# Fitting a nanobody to a CoA-binding protein

A tyrosine on one of the target's helices meets both CDR1 and CDR2 of the starting nanobody. The target is a CoA-binding protein from Bacteroidota, and the binder is a 122-residue VHH.

Target sequence: MSLNTLVIGASPKPERYSFKAINMLKEYGHTVKAIGLKEMMLGDTKINKGLPDFNNIDTVTLYLGPKNQKEYYNYIMEMNPRRIIFNPGSYNPDLIGMAEEKGIEVIEACTLVMLSTGQFEEY

Starting nanobody: EVQLQASGGGFVQPGGSLRLSCAASGAIDNVLIMGWFRQAPGKEREFVSAILVMENDIHYYADSVKGRFTISRDNSKNTVYLQMNSLRAEDTATYYCAWLVEGPSGGTYKYWGQGTQVTVSS

Numbering is sequential along each chain, with no antibody scheme. The tyrosine is target Y17, contacted by the nanobody's L32, L52, V53 and M54. Nanobody I33 and Y60 cover a nonpolar patch of target C110, L112 and V113, while CDR3 reaches target K20 and S116.

Every structure and every shift in binding here is computed, not measured. Each trial changes the current lead, which begins as the starting nanobody.

## 1. L32W+E102W

Problem: Can L32W+E102W be regarded as beneficial for engaging the target?

Solution: No, it is predicted to be detrimental. In the lead, CDR1's L32 rests against target Y17, K20 and L112, and CDR3's E102 forms a salt bridge with K20. The variant has no reliable modelled pose. Crowding and loss of the charge pair are both plausible causes.

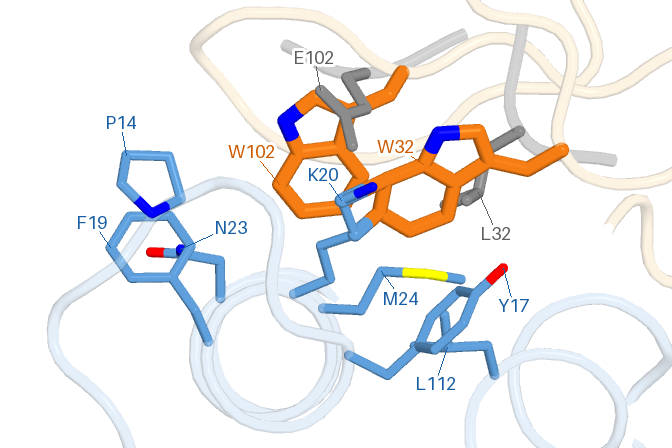
L32W+E102W near target Y17, K20 and L112, with old side chains gray, new ones orange and target residues blue. Each close-up shows one of several predicted models, with close polar atoms joined by dashes; some don't hold up in repeat predictions, and the text doesn't count them.

## 2. I33L+L100D+G106S

Problem: How does I33L+L100D+G106S change binding?

Solution: It sharply erodes predicted binding. CDR1's I33 lies against target L112 and V113. In CDR3, L100 grazes target M24 and S116, and G106 grazes N23, M24 and E27. The variant cannot be placed with confidence. Burying aspartate's charge could be costly, but no change is isolated.

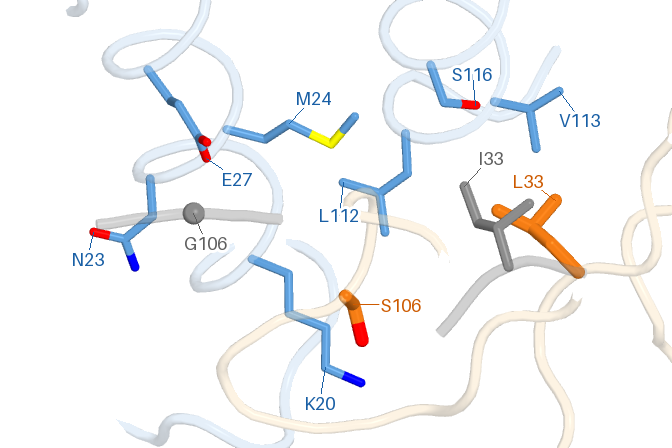
I33L and G106S near target N23, E27, L112 and V113.

## 3. S105A

Problem: If S105A were the only difference from the current lead, would binding stay the same?

Solution: Yes, it is predicted to stay about level. CDR3's S105 only brushes target N23, M24 and E27, and alanine still brushes E27. Framework Y60 picks up target A109. The hydroxyl seems dispensable, and the lead stands.

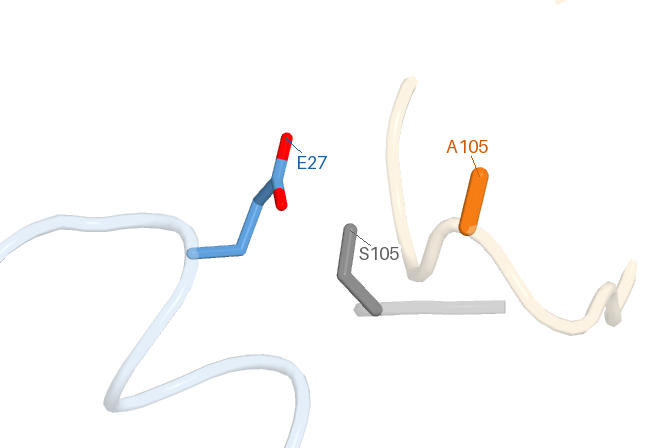
S105A beside target E27.

## 4. L100P

Problem: Does L100P benefit engagement of the target?

Solution: No, it is predicted to be highly detrimental. Although L100 only skims target M24 and S116, proline leaves no trustworthy pose. Leucine may support the base of CDR3, where proline would restrict the backbone and remove a hydrogen-bond donor.

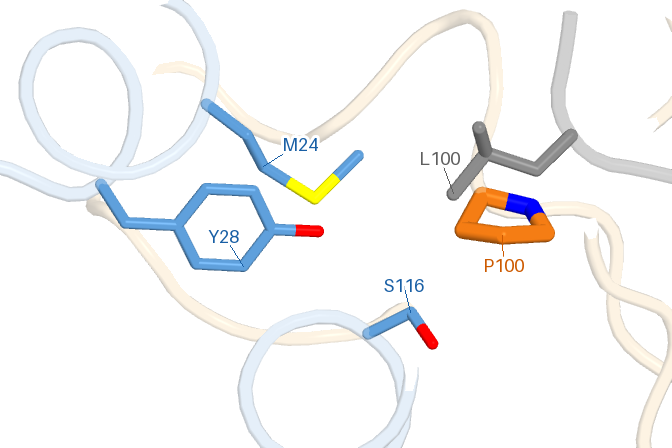
L100P near target M24, Y28 and S116.

## 5. L52N+V53I+P104R

Problem: What does L52N+V53I+P104R do to binding?

Solution: It erodes predicted binding. In CDR2, L52 sits against target Y17 and C110, and V53's backbone hydrogen-bonds to Y17. CDR3's P104 just reaches target N23. The new pose is uncertain. Polar asparagine may suit leucine's greasy surroundings poorly, though the other changes could contribute.

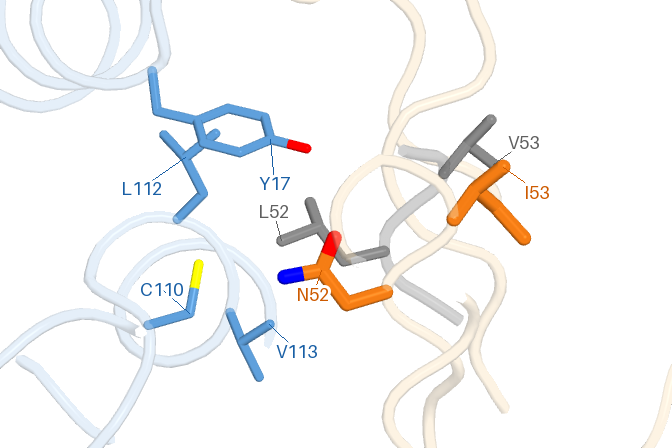
L52N and V53I near target Y17, C110, L112 and V113.

## 6. G106Y

Problem: With G106Y as the only difference, would binding hold steady?

Solution: No, it is predicted to increase. Glycine hardly reaches the target helix, whereas tyrosine leans on target E27 and makes a backbone hydrogen bond to it. Y60 also gains target A109. The ring probably fills unused space, and this design becomes the current lead.

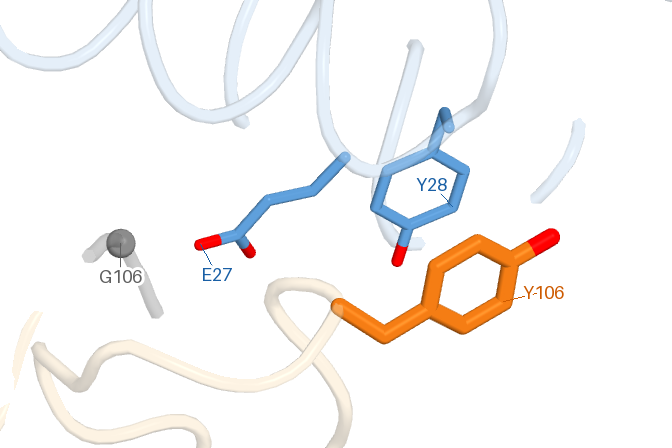
G106Y near target E27 and Y28, with the old binder laid onto the new pose.

## 7. V53Y+E102M

Problem: Can V53Y+E102M be counted as beneficial?

Solution: No, it is predicted to be strongly detrimental. Y53 keeps the backbone bond to target Y17. M102 touches target K20 but cannot form glutamate's salt bridge, and Y106 loses its bond to target E27. The missing charge is a likely, though unisolated, cause.

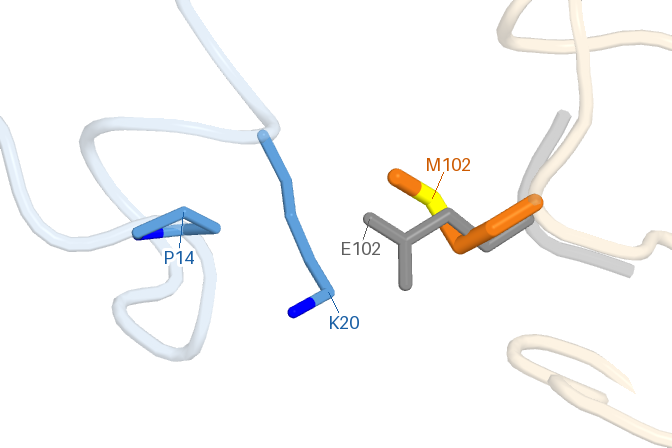
E102M near target P14 and K20.

## 8. G107S+Y109R+K110R

Problem: How does G107S+Y109R+K110R affect binding?

Solution: It boosts predicted binding, and all three CDR3 changes carry forward. Position 107 gives up backbone bonds to target E27 and Y28, and position 109 leaves target S116. Where K110 had no steady contact, R110 lies against S116 and hydrogen-bonds to its backbone and to Y28. Arginine's reach and multiple donors plausibly suit these polar partners.

The loop also resettles. T108's backbone now bonds to target E27, while Y106 trades that bond for contact with target P14 and F19. Y60 lets go of target A109. The credit belongs to the set.

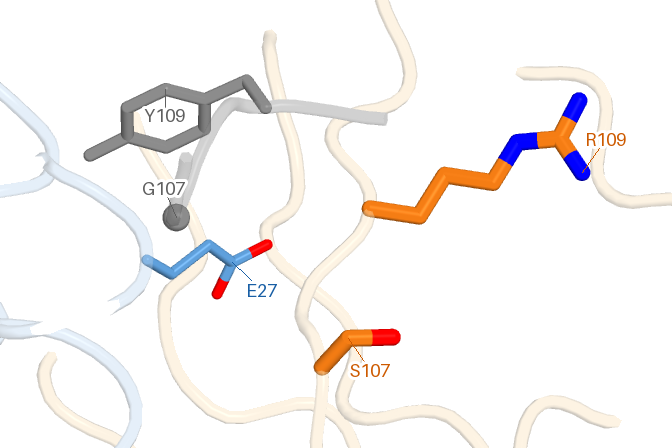
G107S and Y109R near target E27, with the old binder laid onto the new pose.

## 9. T108I

Problem: If T108I were the sole difference, would binding be unchanged?

Solution: No, it is predicted to decrease. T108 bonds to target E27 through both backbone and side chain. Isoleucine swaps these bonds for contact with target M24, while M54 loses target Y17 and Y106 loses target F19. Threonine's hydroxyl apparently helps hold the loop in place.

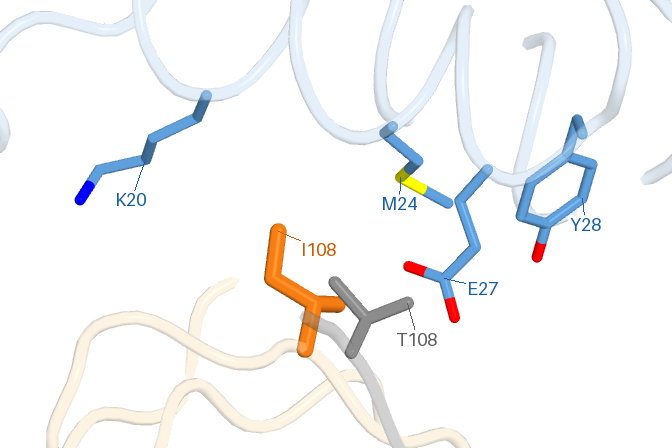
T108I among target K20, M24, E27 and Y28.

## 10. I33S+Y106F

Problem: Is I33S+Y106F beneficial for engagement?

Solution: No, it is predicted to be very detrimental. Serine loses target L112 and scarcely reaches V113, while F106 keeps target P14 but loses F19. L100 gains target S116, but framework E44 nears the like-charged target E122. Reduced nonpolar cover at either changed position could explain the drop.

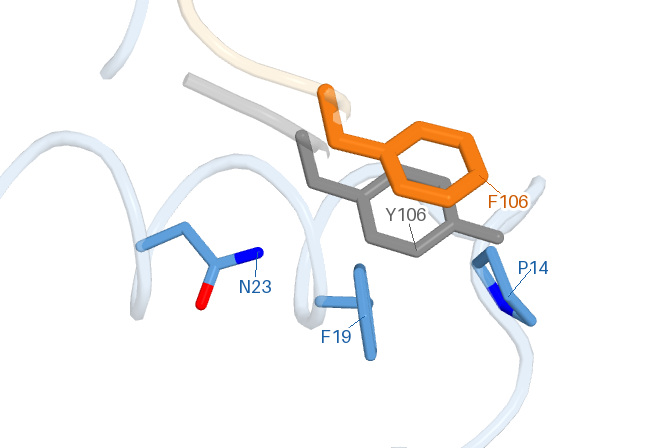
Y106F near target P14, F19 and N23.

## 11. I33F+R110Y

Problem: What effect does I33F+R110Y have on binding?

Solution: It severely erodes predicted binding. F33 retains target V113 but not L112. Y110 hydrogen-bonds to target S116 but drops arginine's link to target Y28. The rigid rings may each reach only part of the original site.

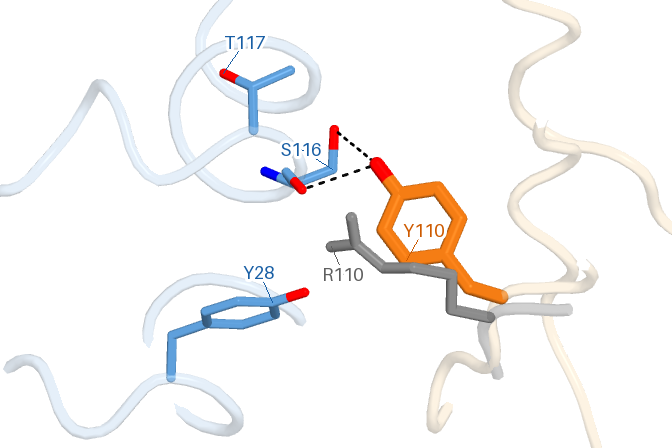
R110Y near target Y28, S116 and T117.

## 12. G103L+S107G

Problem: Would binding stay the same with G103L+S107G?

Solution: No, it is predicted to increase, making this the current lead. CDR3 position 103 has no lasting target contact before or after, and the restored G107 grazes target E27 as serine did. E102 now nestles against target K20. The contacts explain little, so loop shape may be responsible.

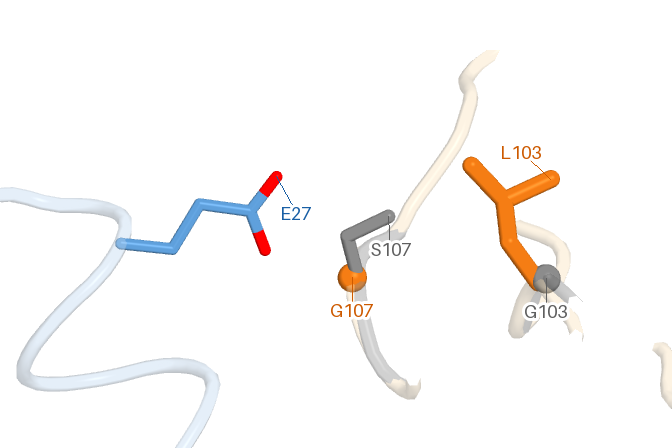
G103L+S107G with target E27.

## 13. L100N+R110Q

Problem: Can L100N+R110Q be considered beneficial?

Solution: No, it is predicted to be detrimental. N100 exchanges leucine's contact with target M24 for hydrogen bonds to target Y28 and S116. Q110 still bonds to S116 but misses Y28, and E102 sits less snugly against target K20. Although I33 gains target S116 and Y106 bonds to target N23, the new contacts apparently fail to compensate.

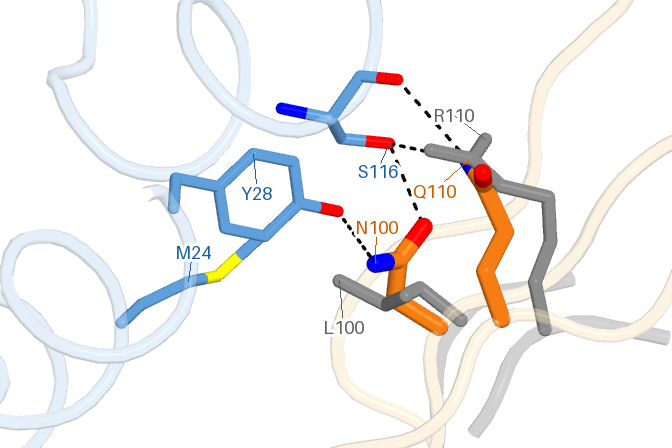
L100N+R110Q near target M24, Y28 and S116.

## 14. L52F+V53D+E102I

Problem: How does L52F+V53D+E102I alter binding?

Solution: It greatly erodes predicted binding. F52 adds target Y17 and L112 to leucine's C110 and V113, and D53 replaces the backbone bond to Y17 with side-chain contact and bonding. I102 forfeits the salt bridge to target K20. L32 shifts from K20 to L112, which I33 loses. As in trial 7, a large drop accompanies removal of the charge, but position 53 changes both times too.

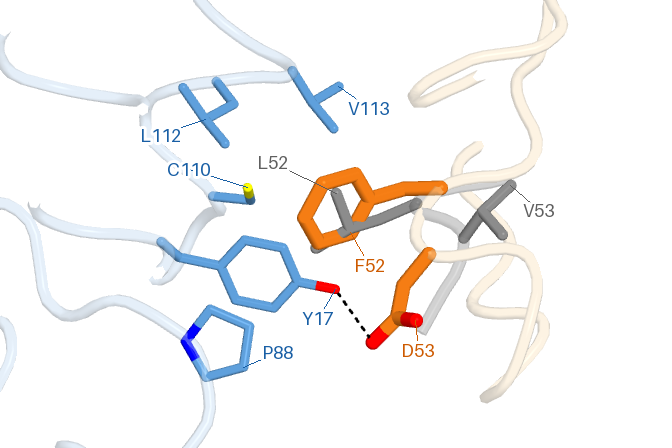
L52F and V53D near target Y17, C110, L112 and V113.

## 15. I58Q+G107S+R110Q

Problem: If only I58Q+G107S+R110Q differed, would binding hold?

Solution: No, it is predicted to fall steeply. CDR2's Q58 still meets target P88, and S107 still skims target E27. Q110 bonds to target Y28 and the S116 backbone but loses arginine's other S116 contacts. Framework F47 gains target V113, while V53 loses its bond to target Y17. Glutamine may be too polar beside P88, or too short at 110.

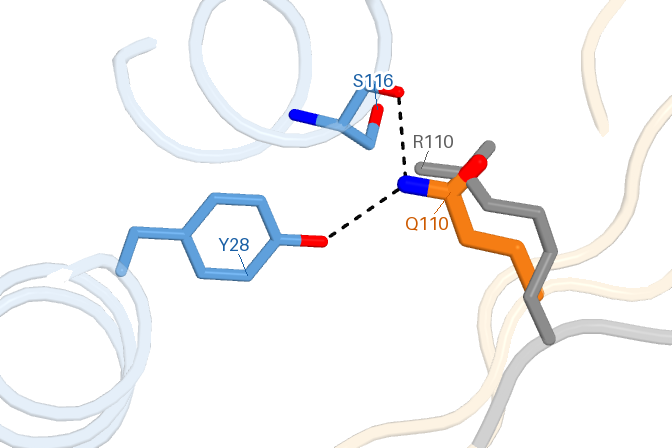
R110Q near target Y28 and S116.

## 16. L32Y+L100N+R110Y

Problem: Does L32Y+L100N+R110Y help engage the target?

Solution: No, it is predicted to be markedly detrimental. It replaces the side chains meeting target K20 (L32), M24 (L100), and Y28 and S116 (R110). No dependable pose emerges, so the cost cannot be apportioned.

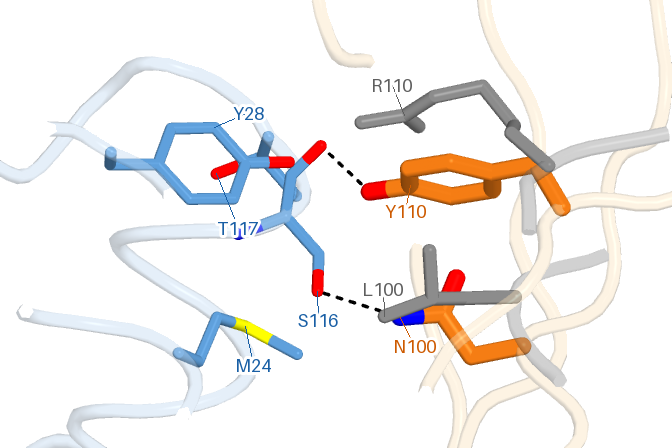
L100N and R110Y near target M24, Y28, S116 and T117.

## What this target wants

The best design comes from trial 12. It carries G103L+G106Y+Y109R+K110R, has a confidently modelled interface, and is predicted to bind far better than the start.

Final nanobody: EVQLQASGGGFVQPGGSLRLSCAASGAIDNVLIMGWFRQAPGKEREFVSAILVMENDIHYYADSVKGRFTISRDNSKNTVYLQMNSLRAEDTATYYCAWLVELPSYGTRRYWGQGTQVTVSS

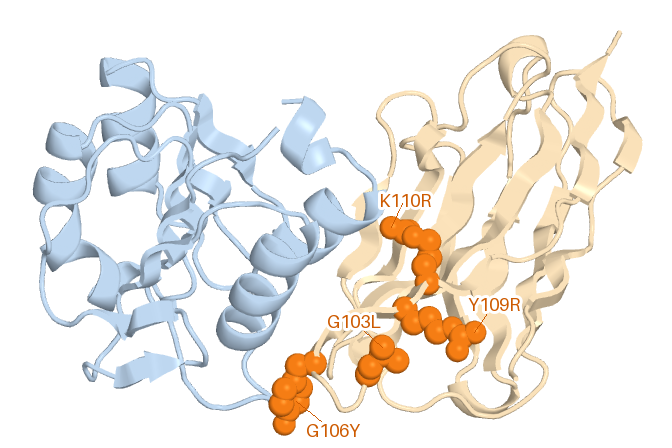
The final complex, with the target pale blue, the binder pale orange and side chains differing from the start as orange spheres.

The predictions favor aliphatic side chains at nanobody positions 32, 33, 52 and 58, covering target K20, L112, V113, C110 and P88. Framework F37, F47 and Y60 extend that cover toward target T117, while M54 and the V53 backbone hold target Y17.

In CDR3, they favor leucine at 100 against target M24, an acid at 102 for K20, tyrosine at 106 over P14 and F19, threonine at 108 for E27, and arginine at 110 for Y28 and S116. Position 105 tolerates alanine.

They disfavor proline at 100 and isoleucine at 108. With less certainty, since these changes come in groups, they also disfavor aromatic rings at 32 and 33, polar replacements for the aliphatic contacts, and losing the charge at 102 or 110.